Student: The target is a bacterial HicB family protein: MKEYKGYTATIEVADDVLHGEIIGIRDVVTFEADSIPELQRAFEDSVDDYLEFCASEGVKPGKSFSGQFIIRTTPDLHRRVHSAAATAGESVNAWVAQILERETVK

The starting minibinder is: SPFFRQTTFTLPDGSRATVSLRLLDDDDKPLPRESLDVYYDPKTKEFIIAVGKKADAKDPKSPQAEVALKPGETLTLDITDEDGQPYRFRLRVR

In silico complex, binder last:
Amino acid sequence: MKEYKGYTATIEVADDVLHGEIIGIRDVVTFEADSIPELQRAFEDSVDDYLEFCASEGVKPGKSFSGQFIIRTTPDLHRRVHSAAATAGESVNAWVAQILERETVK
Amino acid sequence: SPFFRQTTFTLPDGSRATVSLRLLDDDDKPLPRESLDVYYDPKTKEFIIAVGKKADAKDPKSPQAEVALKPGETLTLDITDEDGQPYRFRLRVR
Repeated sequence: MKEYKGYTATIEVADDVLHGEIIGIRDVVTFEADSIPELQRAFEDSVDDYLEFCASEGVKPGKSFSGQFIIRTTPDLHRRVHSAAATAGESVNAWVAQILERETVK
Repeated sequence: SPFFRQTTFTLPDGSRATVSLRLLDDDDKPLPRESLDVYYDPKTKEFIIAVGKKADAKDPKSPQAEVALKPGETLTLDITDEDGQPYRFRLRVR
């Protein structure tokens, strides 16, 4: 999906219908359509409706993914990750990020 | 911040409609595990909104609440989840 107003969405096909869901927020915002162009329009309408509804209710809308999160792990794993990154000539963040990219590619 | 659940549909005439459900309870309460099923009846031009499922397993499709809303309408709905926790929702159709 093309990004809209700082939101992104995933696509799933079920029962001959395209389903989309906004990711990176706690709220659940979904939309559906019969084609990719229609799904992009439904996505944009969903974002506009979500923002309007949040405003009318006096609540802050969910924020998009920042690309930052905290992992709490064991001291031993932390040490092993640090060593692996150093051996690869990379920062811990870079080394972990490439592994996460590899494991989350569809 | 309250939990929102929102779904946008494309209707047979090509227009779009959005059904929104806002949890009105305090943030400290655990999020409900409620299902939300939405149907459009073109004869009545209403959205039928089914929220939650009864704990009775005899009919797993039986909702705790089923309401009909027209575009532009809003409704406050009270349900009880499978664990006996009460929840209050605001439903809106646009």

Every structure and binding effect discussed here is predicted by computation rather than measured.

What happens when the binder takes p.Gln6Tyr, p.Thr18Val and p.Leu31Pro?

Tutor: Computed binding goes down. In the starting binder, Gln6 hydrogen-bonds to the target backbone at Ser46 and Tyr50, Thr18 bonds to target Asp49, and Leu31 rests against target Arg26. The variant cannot be placed reliably, but tyrosine may fit poorly, and valine lacks threonine's hydroxyl.

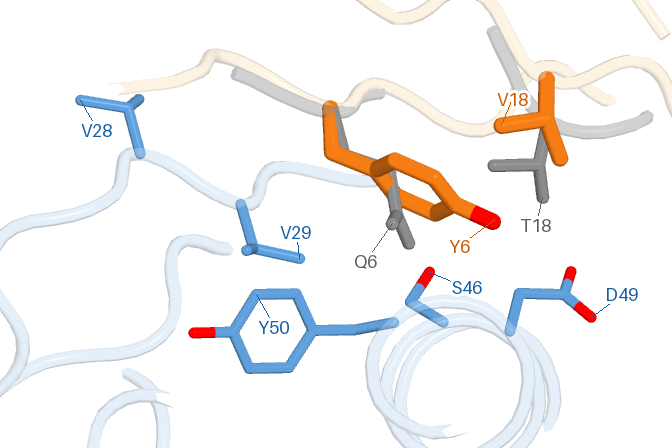
The swaps p.Gln6Tyr and p.Thr18Val near target Ser46, Asp49 and Tyr50, with old side chains gray, new ones orange and target residues blue. Dashes in these pictures mark polar contacts in a single prediction; some don't hold up in repeat predictions, and the text doesn't count them.

Student: How about p.Thr7Ile with p.Phe9Tyr?

Tutor: Predicted affinity is much lower. On the binder's first strand, Thr7 hydrogen-bonds to target Thr30, and Phe9 lies against target Glu32. Isoleucine cannot supply that side-chain bond, a possible cause, though the new arrangement is uncertain.

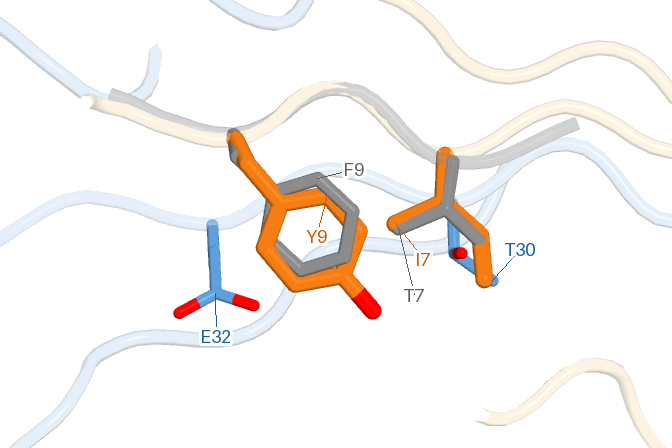
The swaps p.Thr7Ile and p.Phe9Tyr, overlaid on the earlier pose beside target Thr30 and Glu32.

Student: What do p.Phe4Pro and p.Gln6Glu do?

Tutor: Computed binding drops sharply. Binder Phe4 and Gln6 pair backbone to backbone with the target strand at Val28 and Thr30. No dependable pose emerges, but proline lacks the amide hydrogen used in strand pairing, and glutamate would bring negative charge near target Asp49.

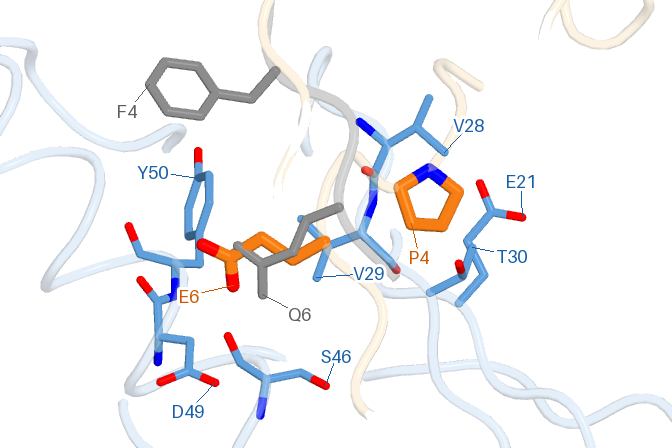
The swaps p.Phe4Pro and p.Gln6Glu, overlaid on the earlier pose near target Val28, Thr30 and Asp49.

Student: And p.Phe3Leu with p.Phe4Arg?

Tutor: This step gives far lower predicted affinity. Binder Phe3 touches target Val28, while binder Phe4 nestles against target Asp27, Tyr50 and Phe53. Charged arginine may suit that largely aromatic patch poorly, although its placement is unresolved.

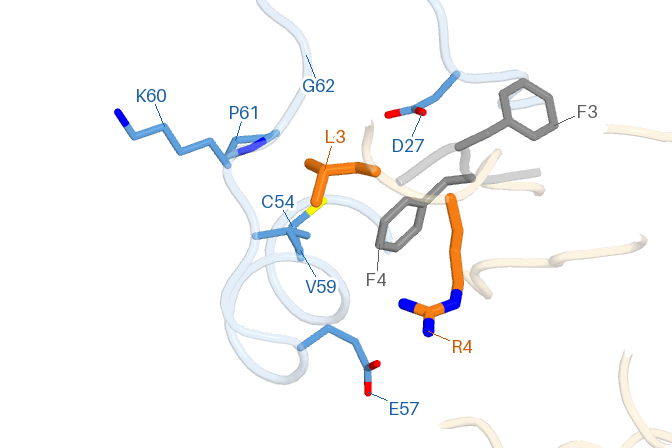
The swaps p.Phe3Leu and p.Phe4Arg, overlaid on the earlier pose near target Asp27, Glu57 and Val59.

Student: What comes of p.Phe4Ile and p.Gln64Arg?

Tutor: Computed binding goes up greatly, and this becomes the working design. Binder Ile4 keeps phenylalanine's backbone bonds and its packing against target Asp27, Tyr50 and Phe53. Binder position 64 makes no lasting contact either way, and binder Arg16 loses its salt bridge to target Glu38. Isoleucine favors strands and may steady the pairing, but the contacts do not explain the gain, and neither swap is tested alone.

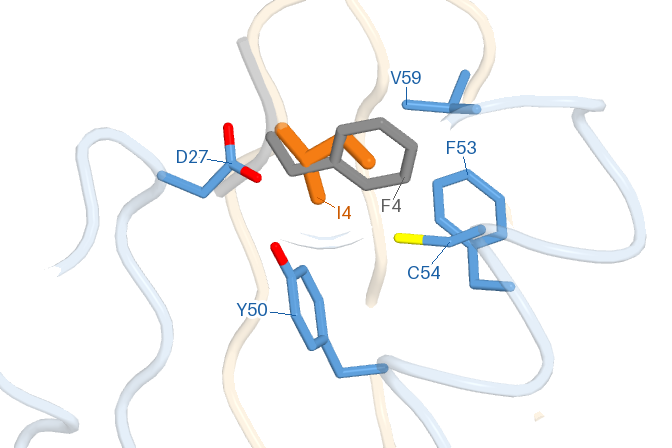
The swap p.Phe4Ile beside target Asp27, Tyr50 and Phe53.

Student: From there, what about p.Gln6Lys, p.Thr10Ala and p.Arg92Thr?

Tutor: Predicted affinity falls a long way. In the working design, Gln6 bonds to target Ser46, Thr10 bonds to the backbone of target Glu32, and Arg92 forms a salt bridge with target Glu52. The replacements probably disrupt these polar links, though there is no trustworthy pose to inspect.

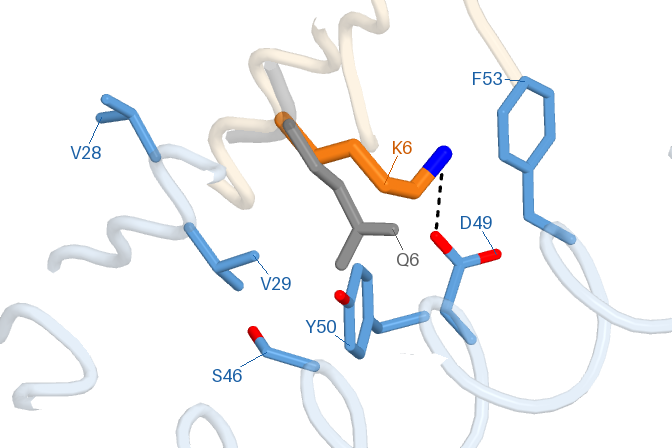
The swap p.Gln6Lys near target Ser46, Asp49 and Tyr50.

Student: How do p.Ile4Arg and p.Gln6Thr fare?

Tutor: Computed binding is much weaker, and the binder's placement is unclear. Arginine puts a charge where isoleucine meets the target's aromatic rings, and threonine may be too short to reach the target helix at Ser46 and Tyr50 as glutamine does.

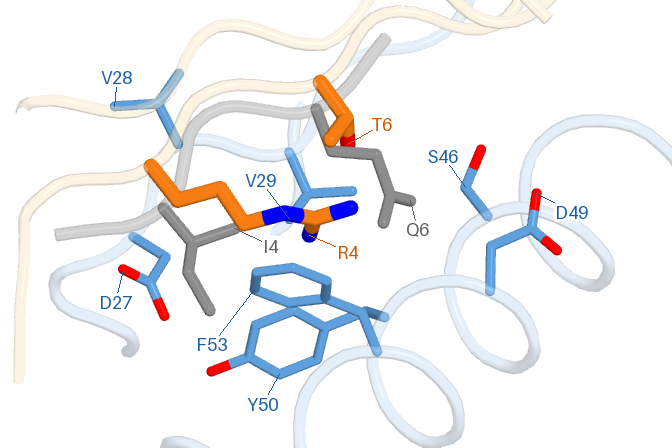
The swaps p.Ile4Arg and p.Gln6Thr near target Asp27, Ser46, Tyr50 and Phe53.

Student: Suppose the swaps are p.Ser1Asn, p.Pro2Ala and p.Ile4Asn?

Tutor: Predicted affinity is lower. The binder's first residue loses its backbone bond to target Arg26, and its second leaves target Val59. Binder Asn4 keeps the strand pairing and adds a hydrogen bond to target Asp27, but gives up target Tyr50 and Phe53. The polar gain apparently cannot cover those losses.

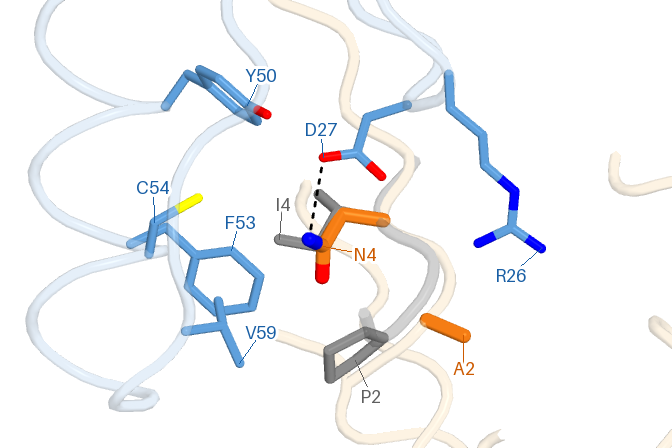
The swaps p.Pro2Ala and p.Ile4Asn near target Asp27, Tyr50, Phe53 and Val59.

Student: What about p.Asp27Ser and p.Thr74Val in the binder?

Tutor: Predicted affinity is higher, so both join the working design. Neither position, in a loop and the sixth strand respectively, holds a steady target contact before or after. Elsewhere, binder Arg33 gains a salt bridge to target Glu21, while binder Arg16 and Arg94 lose some packing. Removing negative charge might help against this acidic target, but any effect seems indirect.

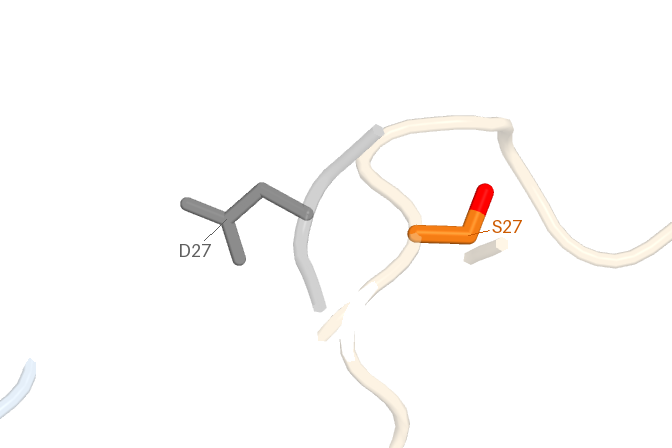
The binder swap p.Asp27Ser, with the old binder overlaid on the new pose and no target residue close enough to draw.

Student: What follows from p.Gln6Phe with p.Arg92Glu?

Tutor: Computed binding goes down steeply. Binder Phe6 retains the strand pairing and reaches target Phe53, but loses glutamine's hydrogen bonds to target Ser46 and Tyr50. Binder Glu92 gives up the salt bridge to target Glu52 and sits near target Glu57, where like charges probably repel.

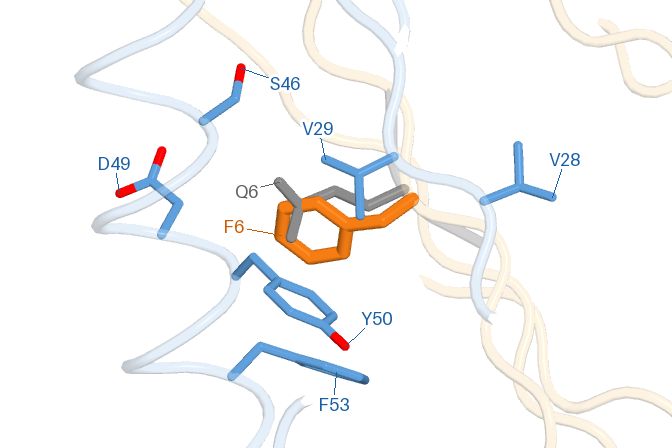
The swap p.Gln6Phe among target Ser46, Asp49, Tyr50 and Phe53.

Student: And p.Phe9His with p.Arg90Gln?

Tutor: The step lowers predicted affinity. Binder His9 trades packing against target Glu32 for a hydrogen bond, while binder Gln90 only grazes target Glu57, arginine's salt-bridge partner. Those losses may outweigh the new contacts made by binder Ile4 and Thr10.

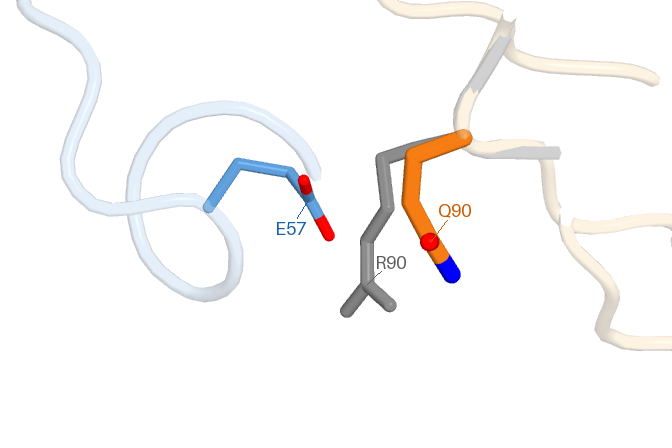
The swap p.Arg90Gln beside target Glu57.

Student: How does the binder respond to p.Phe9Ile and p.Asp26Gly?

Tutor: Its computed binding goes down. Binder Ile9 scarcely reaches target Glu32, where the broader ring rests in the working design, and binder Gln6 loses a hydrogen bond to target Ser46. Binder position 26 has no stable contact in either form, so the strand swap seems the likelier cause.

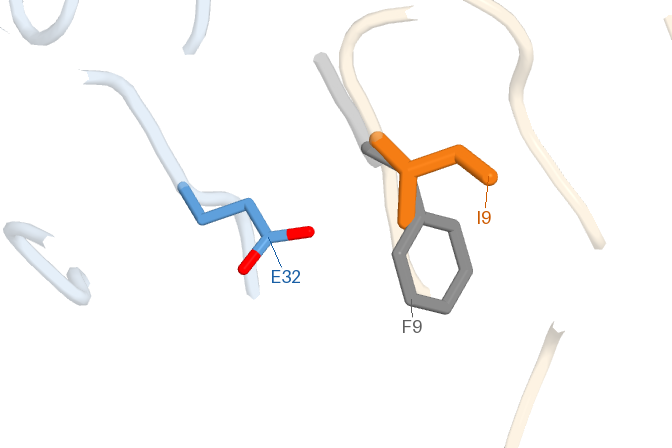
The swap p.Phe9Ile beside target Glu32.

Student: What do p.Gln6His and p.Leu21Val bring?

Tutor: Much lower predicted affinity. Binder His6 preserves the strand pairing and the bond to target Tyr50's backbone, but no longer bonds to target Ser46. A rigid ring may be unable to mimic glutamine's flexible reach. Binder position 21 also loses its faint touch on target Phe53, and binder Phe9 comes away from target Glu32.

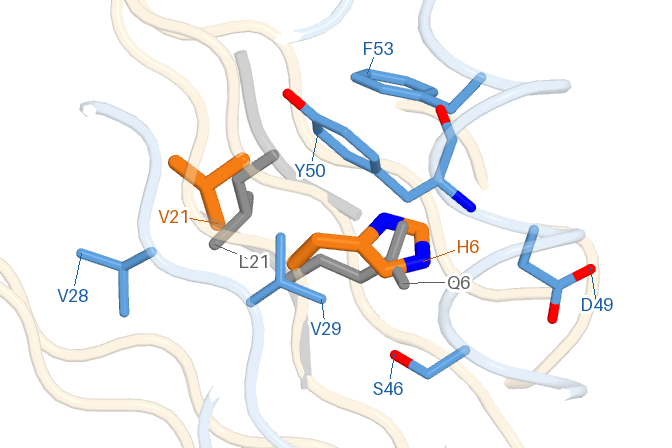
The swaps p.Gln6His and p.Leu21Val near target Ser46, Tyr50 and Phe53.

Student: What about the loop swaps p.Lys29Ala and p.Lys58Asp?

Tutor: Computed binding is essentially unchanged, and the working design stays. Binder position 29 brushes target Arg26 either way. Binder Asp58 loses lysine's salt bridge to target Asp15, and binder Gln6, Phe9 and Arg92 also shed contacts. Why these losses cost so little is unclear.

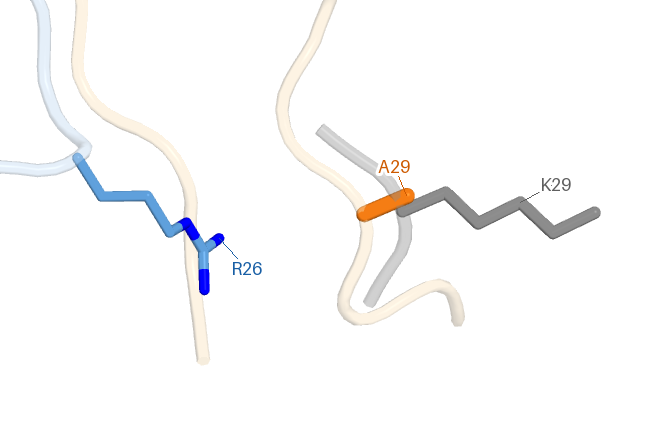
The swap p.Lys29Ala beside target Arg26.

Student: How does p.Phe3His with p.Thr18His turn out?

Tutor: Predicted affinity is lower. Binder His3 exchanges packing on target Arg26 for a backbone bond to target Asp27. On the binder's second strand, His18 touches target Asp45 and Asp49 but lacks threonine's hydrogen bond to the latter. Its bulk may disturb binder Gln6, which loses contacts with target Ser46 and Asp49.

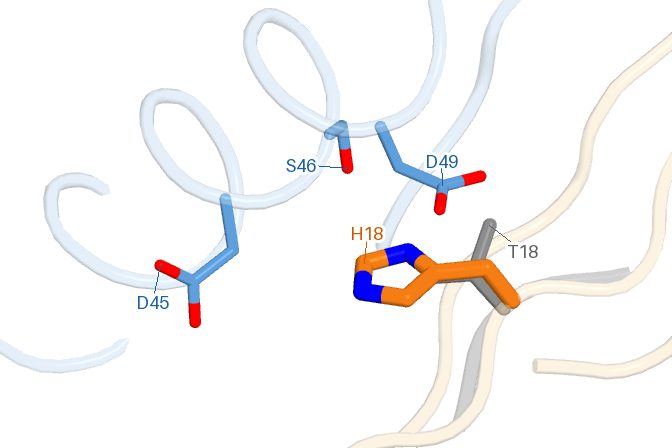
The swap p.Thr18His near target Asp45, Ser46 and Asp49.

Student: And p.Thr7Leu, p.Thr10Arg and p.Arg92Asn together?

Tutor: Computed binding falls heavily. Binder Arg10 gains salt bridges to target Asp34 and Glu38 but drops the bond to target Glu32's backbone. Binder Leu7 touches target Thr30 without threonine's hydrogen bond, and binder Asn92 keeps target Phe53 while losing the links to target Asp49 and Glu52. New charge pairs apparently do not make up for the old interactions.

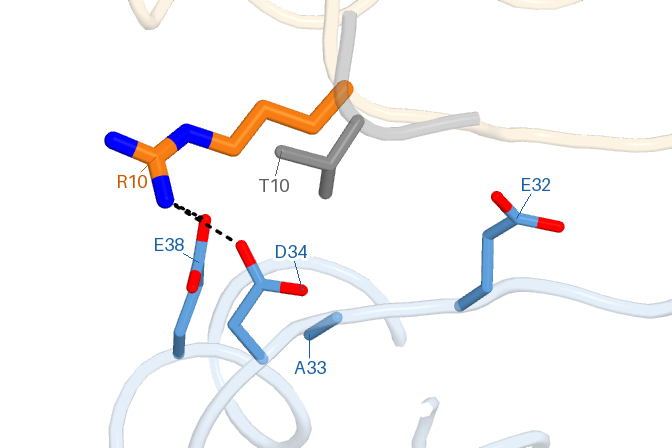
The swap p.Thr10Arg near target Glu32, Asp34 and Glu38.

Student: What happens with p.Ile4Val and p.Arg92Lys?

Tutor: Predicted affinity goes down. Binder Val4 keeps isoleucine's partners with a smaller side chain. Binder Lys92 still touches target Phe53 but loses the bonds to target Glu52 and the Asp49 backbone. Arginine's reach and forked tip may matter beyond its charge, though valine could contribute too.

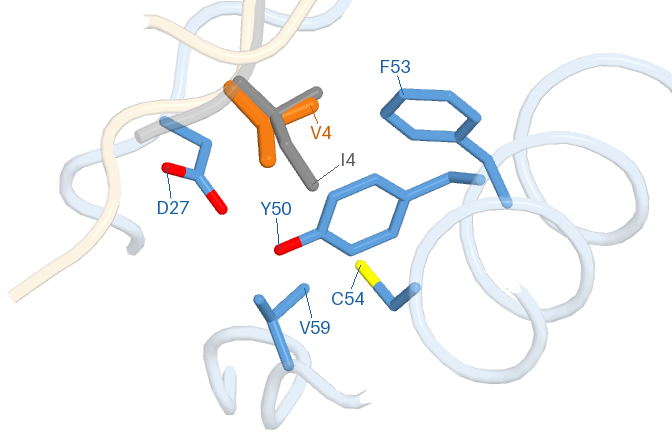
The swap p.Ile4Val beside target Asp27, Tyr50 and Phe53.

Student: What about p.Asp26Gly, p.Ala65Val and p.Leu77Gly?

Tutor: Computed binding goes up, and all three enter the working design. None of these positions steadily contacts the target, before or after. Elsewhere, binder Arg16 regains packing on target Asp45, and binder Arg88 settles against target Phe53. A subtle repositioning is possible, but no single swap can take credit; p.Asp26Gly also appears in an earlier step that loses ground.

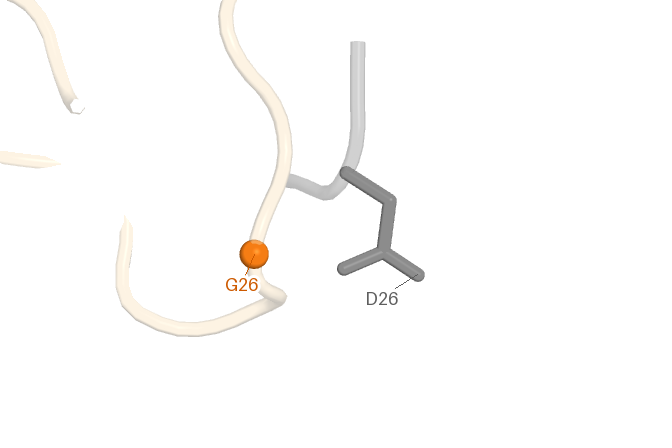
The binder swap p.Asp26Gly, with no target residue close enough to draw.

Student: Which design is best overall?

Tutor: The one carrying p.Phe4Ile, p.Asp26Gly, p.Asp27Ser, p.Gln64Arg, p.Ala65Val, p.Thr74Val and p.Leu77Gly. Its predicted affinity is far higher than the starting design's, and its interface is modelled with confidence. Its sequence is: SPFIRQTTFTLPDGSRATVSLRLLDGSDKPLPRESLDVYYDPKTKEFIIAVGKKADAKDPKSPRVEVALKPGEVLTGDITDEDGQPYRFRLRVR

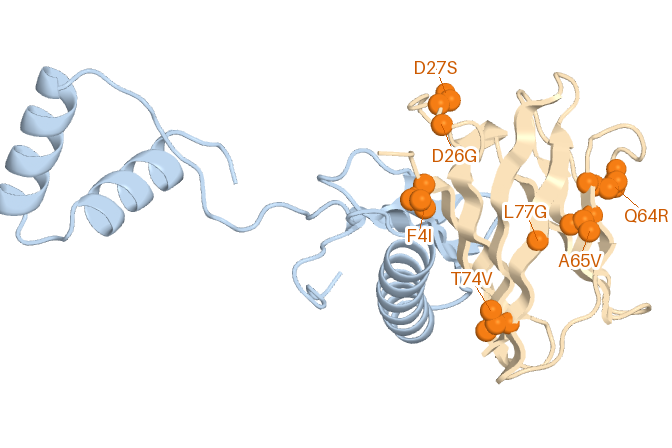
The whole final complex, with the target pale blue, the binder pale orange and side chains that differ from the start as orange spheres.

Student: So what does this target want from a binder?

Tutor: The predictions favor a binder strand whose positions 4, 6 and 8 pair with the target backbone at Val28, Thr30 and Glu32. Binder position 4 suits a hydrophobic side chain against target Tyr50 and Phe53, with isoleucine in the best designs. Position 6 suits glutamine, which links the target's strand to its helix; every variant replacing it has lower predicted affinity. Binder Phe9 and the small hydroxyl side chains at 7, 10 and 18 also appear worth keeping.

Along the target's acidic helix, the predictions favor arginines. In the final binder, those at 16, 22, 88, 90, 92 and 94 collectively pair with target Glu38, Asp45, Asp49, Glu52 and Glu57, and several also lean on target Phe53.

They disfavor proline or polar residues at binder position 4, acidic residues facing that helix, and replacing binder Arg90 or Arg92. Because every step combines swaps, these preferences for individual positions remain inferences.